The target is a glutaredoxin domain-containing protein from Bacillota: MKKVIIYTQETCPPCHAEKLWFNENGIEYEERDIRKNDQYLQELIELGAAATPATIIQAENSEEVILGFDQAKLAQVLGV

The starting antibody Fv, with heavy (HC) and light (LC) chains each numbered sequentially: VH: QVQLVQSGAEVKKPGASVKVSCKASGYNFKKNDIHWVRQAPGQGLEWMGNINNVLGFTNYAEKFKNRVTMTRDTSISTAYMELSRLRSDDTAVYYCARDEVDLGLDYWGQGTLVTVSS VL: DIVMTQSPLSLPVTPGEPASISCRSSQNLLNVDGNTNLEWYLQKPGQSPQLLIYKVSNRFSGVPDRFSGSGSGTDFTLKISRVEAEDVGVYYCFQIHISGLTFGQGTKVEIK

Here is the predicted structure of the unmutated complex.
């Protein structure tokens, strides 16, 4: 079972686009708003991300980090 | 008390660039994003873009994305907006504004008049 | 791009009377998280803009309760229950959505 985490903020149009894409494809996700929790901002920095959105997809034996709303890569990793 | 103090008025010729500064005080500069908004004489407000002060990533309005660069220097709590290849219709007052989480643009700079004339 | 259309563009008012300003978006502003990021700003003569209302209907700190916001989807309204002389200026709606961030064209409120 894959766990999907997205790092976001409200003033981020591509963040809204990615969340819409998740909903349209039936993908459940955990949202981490970097403006509402300093720990989430620290997590984003530790991922080496320079922007939002950033997405972590975790499976039993793998973890993928996808920077930006990369729809092609998200579809590939999530099997959609 | 939160303040955003902008650099002074500028007069530029078409084709030049301008860099406006916005110095923040009275809060933790890294905690809030900075937005840039302009207003041509007698016209309405036009959103140009924003910058995350910690990481430096930006989101630009499509109209400006090929001519605008937003940066910051966290060591002096200052945000910058640079607009290149100026045209006469870039004459405007340029504002910086602080984005407070779950609210909006709660504090604004005093504005910087940029005049572009031949 | 979402177009925000305000009406009226000019609103002469008598002090003590109500005023109402409409803001209509070209697309539904409901975000996937159930929020609508629709804000109202006032720019008084010679001043920088100031925040009045956020997320459709919430008054910013220090904003008098004669100001109220309402609406959903594509149609939003700012009301002033009893206009005072200090309320003159240009009112702007502002939105944050999947298609970007945009201001309405403004509504100038002035005493007639």
């Amino acid at each position: 079972m894959k766990k999907v985490i997205i790092y976001t903020q409200e003033t981020c149009p591509p963040c809204h686009a990615e969340k819409l894409w998740f909903n349209e494809n039936g993908i459940e996700y955990e949202e981490r708003d970097i403006r509402k929790n300093d720990q989430y901002l620290q997590e984003l920095i530790e991922l080496g991300a320079a922007a939002t959105p950033a997405t972590i997809i975790q499976a039993e034996n793998s973890e993928e980090v996808i920077l930006g709303f990369d729809q092609a890569k998200l579809a590939q990793v999530l099997g959609v | 008390q939160v303040q955003l103090v902008q650099s002074g008025a500028e007069v530029k010729k078409p084709g030049a660039s301008v860099k406006v500064s916005c110095k923040a005080s009275g809060y933790n500069f890294k905690k809030n994003d900075i937005h840039w908004v302009r207003q041509a004489p007698g016209q309405g407000l036009e959103w140009m873009g924003n910058i995350n002060n910690v990481l430096g990533f930006t989101n630009y309005a499509e109209k400006f994305k090929n001519r605008v660069t937003m940066t910051r220097d966290t060591s002096i709590s200052t945000a910058y907006m640079e607009l290149s290849r100026l045209r006469s219709d870039d004459t405007a007052v340029y504002y910086c504004a602080r984005d407070e989480v779950d609210l909006g643009l709660d504090y604004w700079g005093q504005g910087t008049l940029v005049t572009v004339s031949s | 791009d979402i177009v925000m259309t305000q009406s009226p563009l000019s609103l002469p008012v008598t002090p003590g009377e109500p005023a109402s300003i409409s803001c209509r978006s070209s697309q539904n502003l409901l975000n996937v998280d159930g929020n609508t990021n629709l804000e109202w700003y006032l720019q008084k003569p010679g001043q920088s803009p100031q925040l009045l209302i956020y997320k459709v209907s919430n008054r910013f700190s220090g904003v008098p309760d004669r100001f109220s916001g309402s609406g959903s989807g594509t149609d939003f309204t700012l009301k002033i229950s009893r206009v005072e002389a200090e309320d003159v200026g240009v009112y702007y709606c502002f939105q944050i959505h999947i298609s970007g961030l945009t201001f309405g064209q403004g509504t100038k409120v002035e005493i007639k």

All structures and binding effects described here come from computation, and none has been measured.

## Trial 1

What happens with HC D33R, HC V101P and LC L101I together? They are predicted to weaken binding greatly, so the starting sequence remains the working design. Originally, HC D33 forms a salt bridge with target R35, HC V101 lies against target R35 and K36, and LC L101 meets target P13. The variant cannot be placed reliably, though an arginine facing target R35 plausibly repels it.

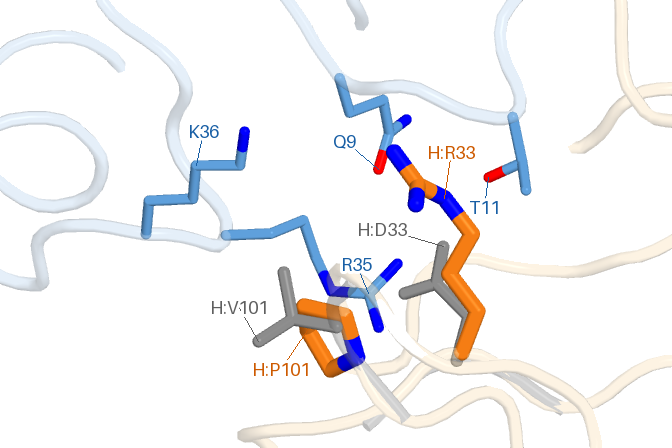
HC D33R and V101P overlaid on the earlier pose, with old side chains gray, new ones orange, and target Q9, T11, R35 and K36 blue. Throughout, dashed lines are the polar contacts of just the one model drawn; some don't hold up in repeat predictions, and the text doesn't count them.

## Trial 2

How do HC V54Y, HC L55V and LC G100L fare? The variant scores below the working design. In CDR-H2, HC V54 and L55 cover a hydrophobic patch formed by target L41 and I45, while LC G100 grazes target P13. Resizing them may spoil the fit, but the new arrangement is uncertain.

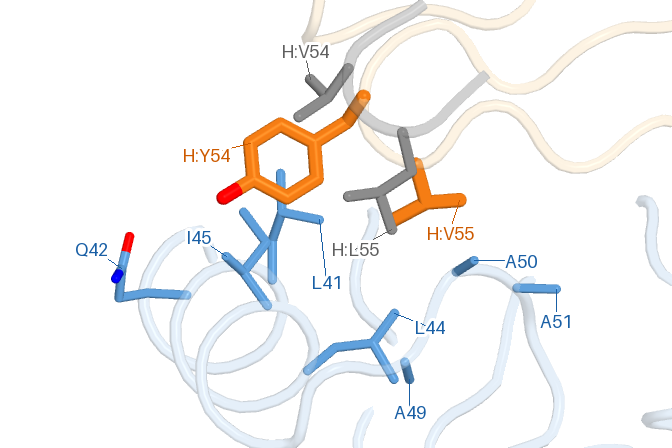
HC L55V and V54Y overlaid on the earlier pose, near target L41, L44 and I45.

## Trial 3

What does HC K30T do in CDR-H1? It is predicted to be neutral and is not kept. Neither side chain holds a lasting contact with the target, and a new hydrogen bond from HC N59 to the target T11 backbone brings no evident advantage.

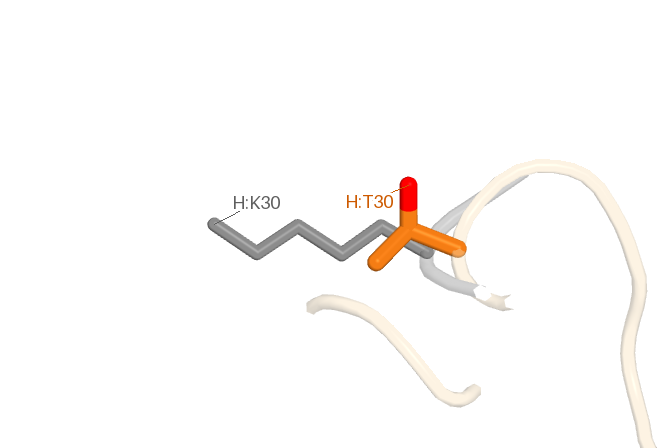
HC K30T, with no target residue near enough to draw.

## Trial 4

What about HC F57I with LC N37L? The pair is predicted to strengthen binding and enters the working design. HC I57 keeps the phenylalanine's contacts with target A50 and A51 but leaves Q9. LC L37 rests against target E10, where asparagine offers a hydrogen bond, and HC N50 gains a hydrogen bond to the target T11 backbone. Aliphatic side chains may fit better here, but either mutation could be responsible.

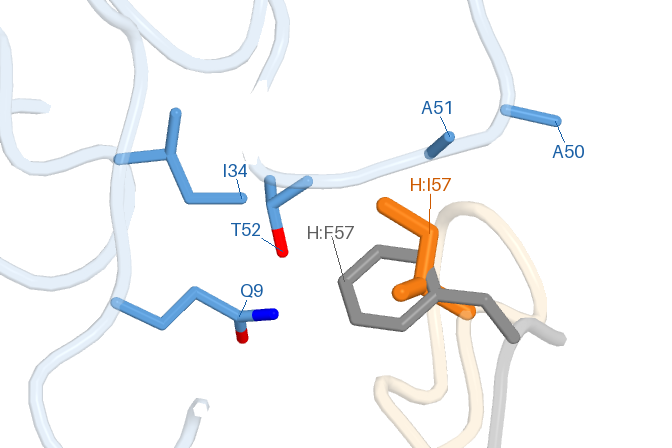
HC F57I beside target Q9, A50 and A51.

## Trial 5

What follows from HC D102L in CDR-H3? Predicted binding weakens sharply. The aspartate sits near the like charge of target E10, yet forms a salt bridge with target K36. Leucine still touches that lysine but cannot pair with its charge, suggesting that the attraction outweighs the repulsion.

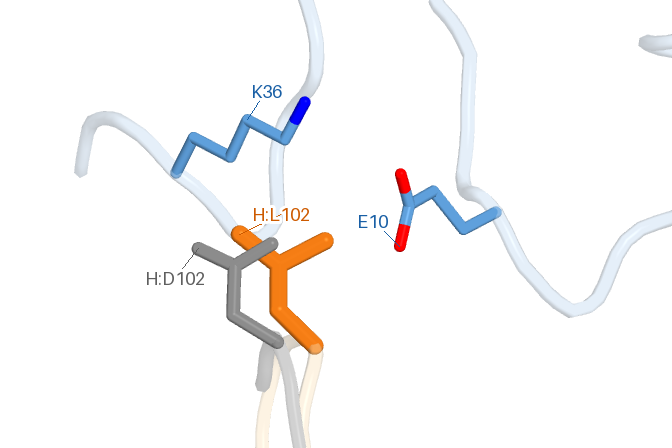
HC D102L with target E10 and K36.

## Trial 6

Where do HC V54S, HC L55Y and LC D33G lead? This combination scores far below the working design and yields no dependable pose. Removing LC D33 should ease repulsion from target E10. However, HC V54 touches target L41, and HC L55 now spans target L41, L44 and I45, a nonpolar surface that serine and tyrosine may suit poorly.

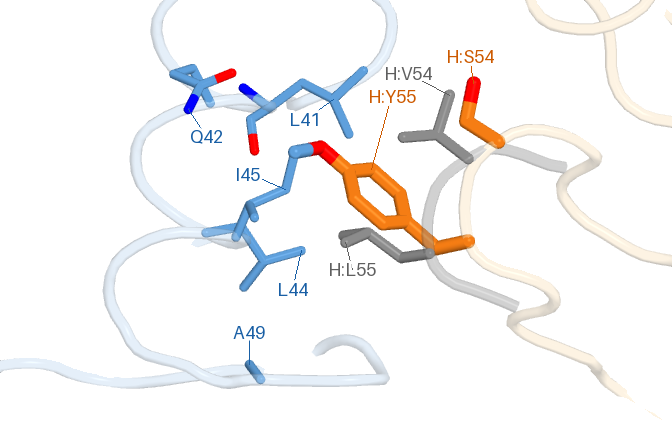
HC L55Y and V54S near target L41, L44 and I45.

## Trial 7

How do HC D33N, HC V101Y and LC L37R compare? Together they are predicted to be strongly deleterious. HC N33 exchanges the salt bridge to target R35 for a hydrogen bond to Q9. HC Y101 extends its reach to target E10, with which LC R37 gains a salt bridge. Meanwhile, HC D102 loses its bridge to target K36, a possible cause that echoes trial 5.

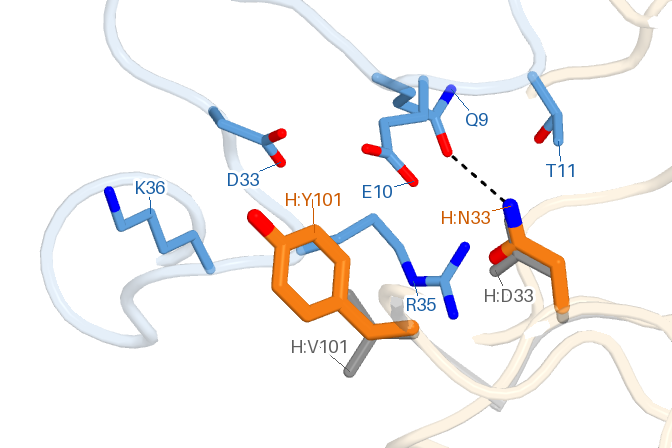
HC V101Y and D33N among target Q9, E10, R35 and K36.

## Trial 8

What comes of HC N50Y plus LC I96Y? A large loss of binding is predicted. HC N50 hydrogen-bonds to the backbone of target T11, and LC I96 sits against the same residue. Bulky rings could crowd this spot, although the variant's structure is too uncertain to show it.

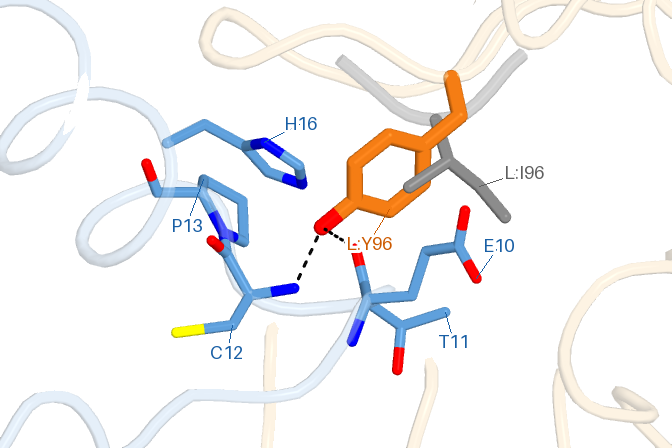
LC I96Y near target E10, T11 and P13.

## Trial 9

And if HC N50Y comes with HC L55F? This pair also scores far below the working design, with its placement unresolved. It puts at risk both the backbone bond to target T11 and leucine's fit against target L41, L44 and I45. Suspicion falls on the recurring HC N50Y, but neither trial isolates it.

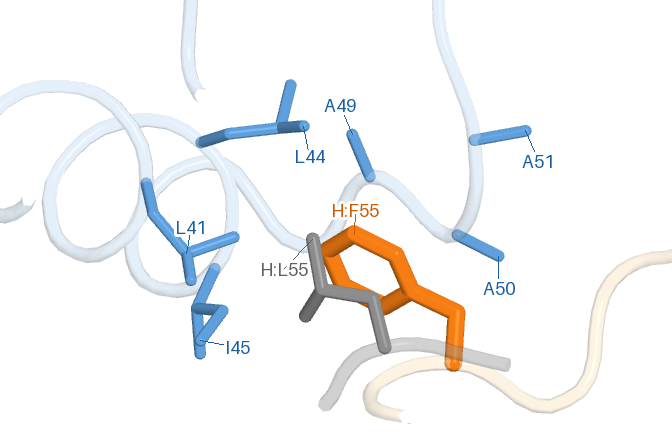
HC L55F beside target L41, L44 and I45.

## Trial 10

What is the effect of HC L55V, N59W and V101Q? They are predicted to weaken binding severely. The original residues touch the target's hydrophobic patch, P13, and the R35/K36 pair, respectively. With no trustworthy pose, the cause stays open: valine may be too short, tryptophan too large, or glutamine too polar.

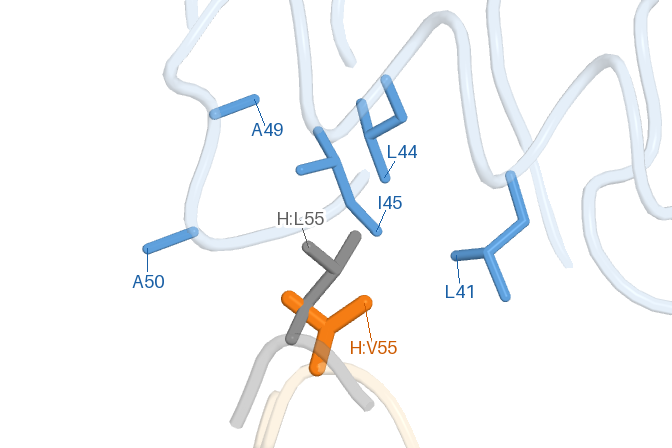
HC L55V with target L41, L44 and I45.

## Trial 11

How does the design respond to HC I57V, D99N and D102Y? It scores far below the working design, and its new contacts cannot be assigned. Besides shortening the side chain at target A50 and A51, the mutations remove the CDR-H3 acids that pair with target R35 and K36. Losing those charges is a likely cost.

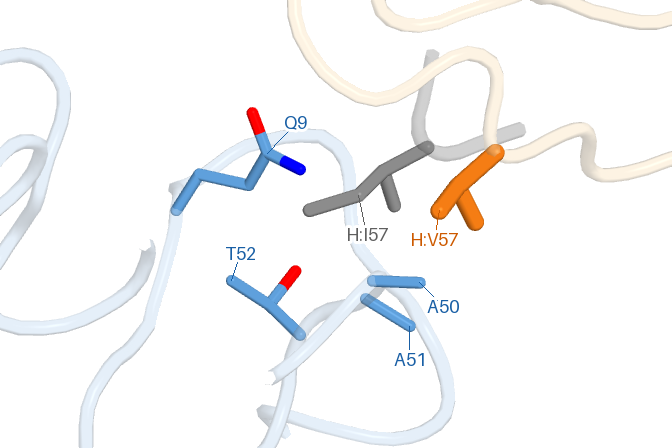
HC I57V near target A50 and A51.

## Trial 12

What does HC D33N do alone? It is predicted to strengthen binding greatly and is carried forward. This CDR-H1 residue gives up its salt bridge but still lies against target R35, and now hydrogen-bonds to target Q9. Elsewhere, HC D99 gains a hydrogen bond to target T11, LC V32 reaches target N23, and LC I98 leaves target L20.

Since HC D99 already pairs with target R35, a neutral amide may serve better than another acid, which costs more to strip of water. Trial 7 contains this same mutation, showing how companions can mask a benefit.

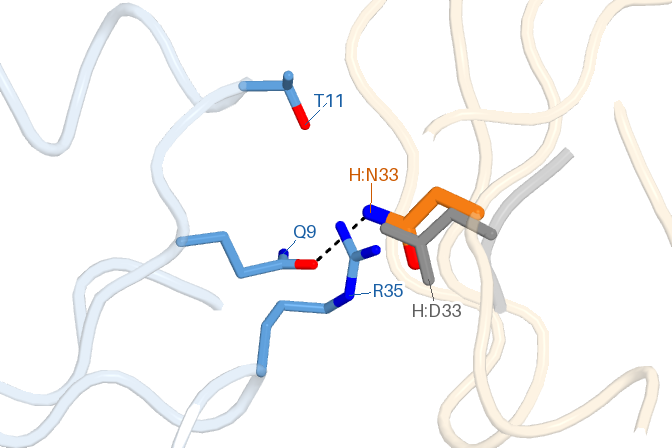
HC D33N with target Q9, T11 and R35.

## Trial 13

What about HC N52I, LC L37W and LC S99H? The set is predicted to be deleterious. HC I52 touches target Q9 but loses the asparagine's hydrogen bond, LC W37 stays against target E10, and LC H99 loses a faint contact with target P13. HC N33 also slips off target R35. These losses may outweigh a firmer contact between LC N31 and target H16.

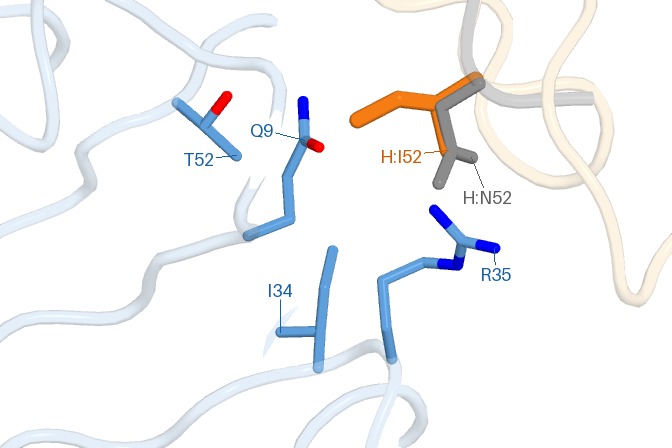
HC N52I near target Q9, I34 and R35.

## Trial 14

Where do HC I57F, LC N31D and LC L37N land? They score far below the working design. HC F57 adds contacts with target Q9 and T52, LC N37 leaves target E10, and LC D31, like the asparagine, only brushes target H16. The returning ring may disturb its neighbours: HC N52 loses its bond to target Q9, HC L55 its contact with target L44, and HC K31 its salt bridge with target D38.

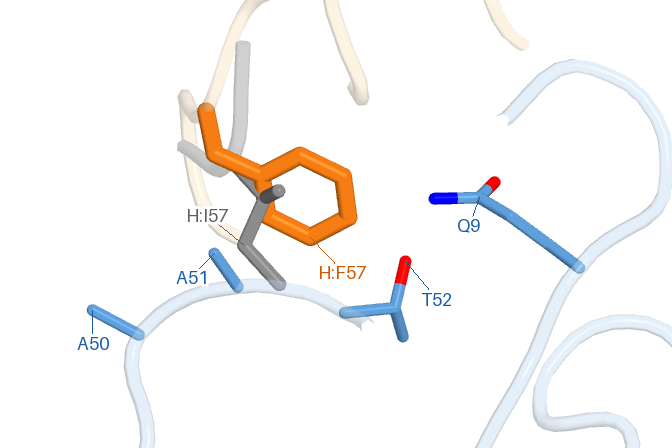
HC I57F beside target Q9, A50, A51 and T52.

## Trial 15

What results from HC I57V, LC L37Y and LC G100A? Predicted binding is about unchanged, and the working design stands. HC V57 still meets target A50 and A51, LC Y37 touches target H16 as well as E10, and LC A100 remains at the fringe of target P13. Valine's tolerance here points toward the lost acids as the trouble in trial 11.

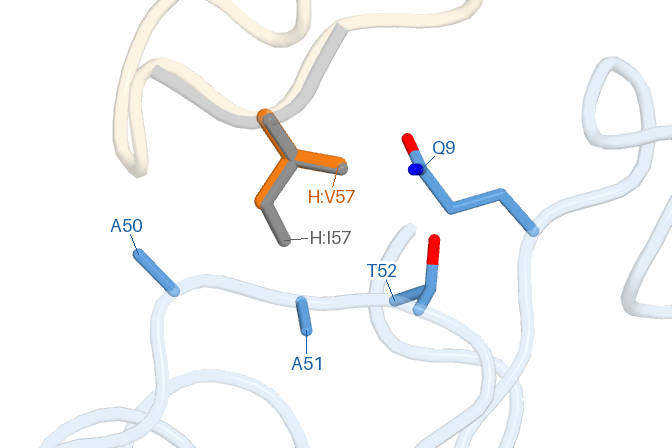
HC I57V with target Q9, A50, A51 and T52.

## Trial 16

How do HC N52F, HC V54L and LC L101M perform? They are predicted to be beneficial and join the working design. HC F52 trades the hydrogen bond to target Q9 for broad packing across Q9, I34, R35 and L41. HC L54 stays on target L41 as HC L55 leaves it, and LC M101 reaches target T11 as well as P13. HC N32 and N33 gain hydrogen bonds to target R35 and T11, respectively. The ring may fill space that isoleucine cannot in trial 13, though no mutation earns sole credit.

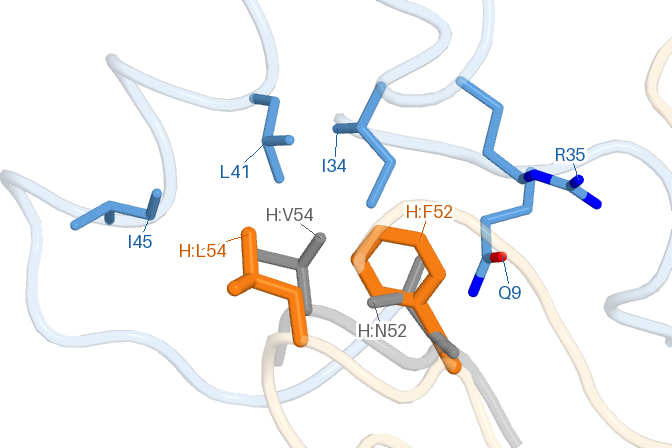
HC N52F and V54L among target Q9, I34, R35 and L41.

## Trial 17

What happens with HC I57Y and D99Q? The pair is predicted to weaken binding substantially. HC Y57 keeps its contacts and adds a hydrogen bond to the target T52 backbone. HC Q99 hydrogen-bonds to target T11 and R35 but lacks the salt bridge, and HC H35 loses touch with target T11. Hydrogen bonds may be a poor substitute for that charge pair.

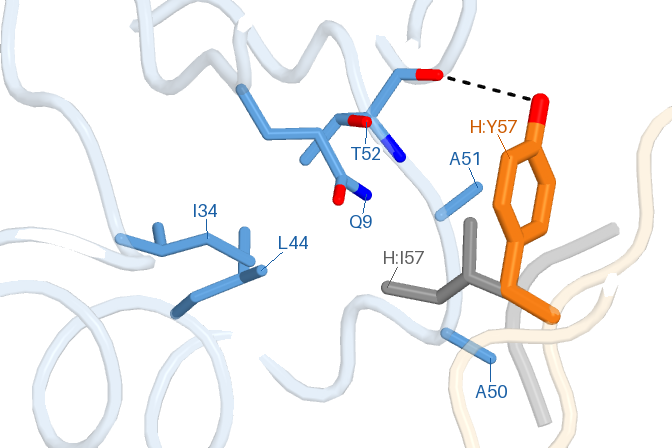
HC I57Y near target A50, A51 and T52.

## What the target wants

The best design comes from trial 16 and scores far above the start. It carries HC D33N, N52F, V54L and F57I, with LC N37L and L101M: VH: QVQLVQSGAEVKKPGASVKVSCKASGYNFKKNNIHWVRQAPGQGLEWMGNIFNLLGITNYAEKFKNRVTMTRDTSISTAYMELSRLRSDDTAVYYCARDEVDLGLDYWGQGTLVTVSS VL: DIVMTQSPLSLPVTPGEPASISCRSSQNLLNVDGNTLLEWYLQKPGQSPQLLIYKVSNRFSGVPDRFSGSGSGTDFTLKISRVEAEDVGVYYCFQIHISGMTFGQGTKVEIK

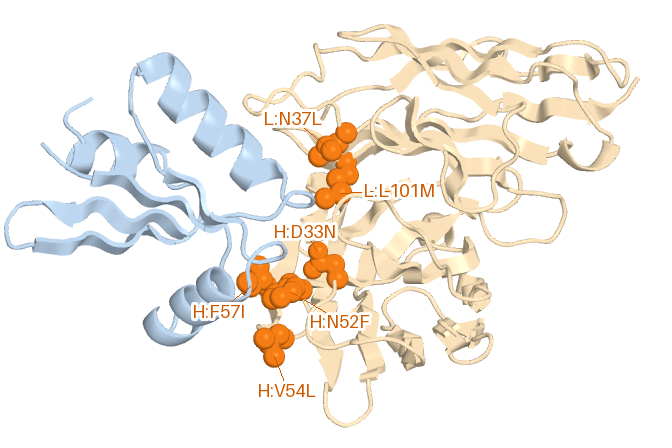
The final complex, with the target pale blue, the binder pale orange and the mutated side chains as orange spheres.

The predictions favor acids at HC 99 and 102, facing target R35 and K36, with HC V101 lying alongside. They favor compact, neutral hydrogen bonders near target Q9 and T11: HC N50 and especially HC N33, the only gain traced to a single mutation.

Around these, the preferred side chains are hydrophobic, although the evidence comes from combined mutations. HC F52, L54 and L55 cover the target surface around I34, L41, L44 and I45, and a branched aliphatic at HC 57 meets target A50 and A51. LC L37, I96 and M101 line the target loop from E10 toward P13.

The predictions argue against neutralizing the CDR-H3 acids and, more tentatively, against arginine at HC 33, replacing HC L55, or putting large rings at HC 50 and LC 96.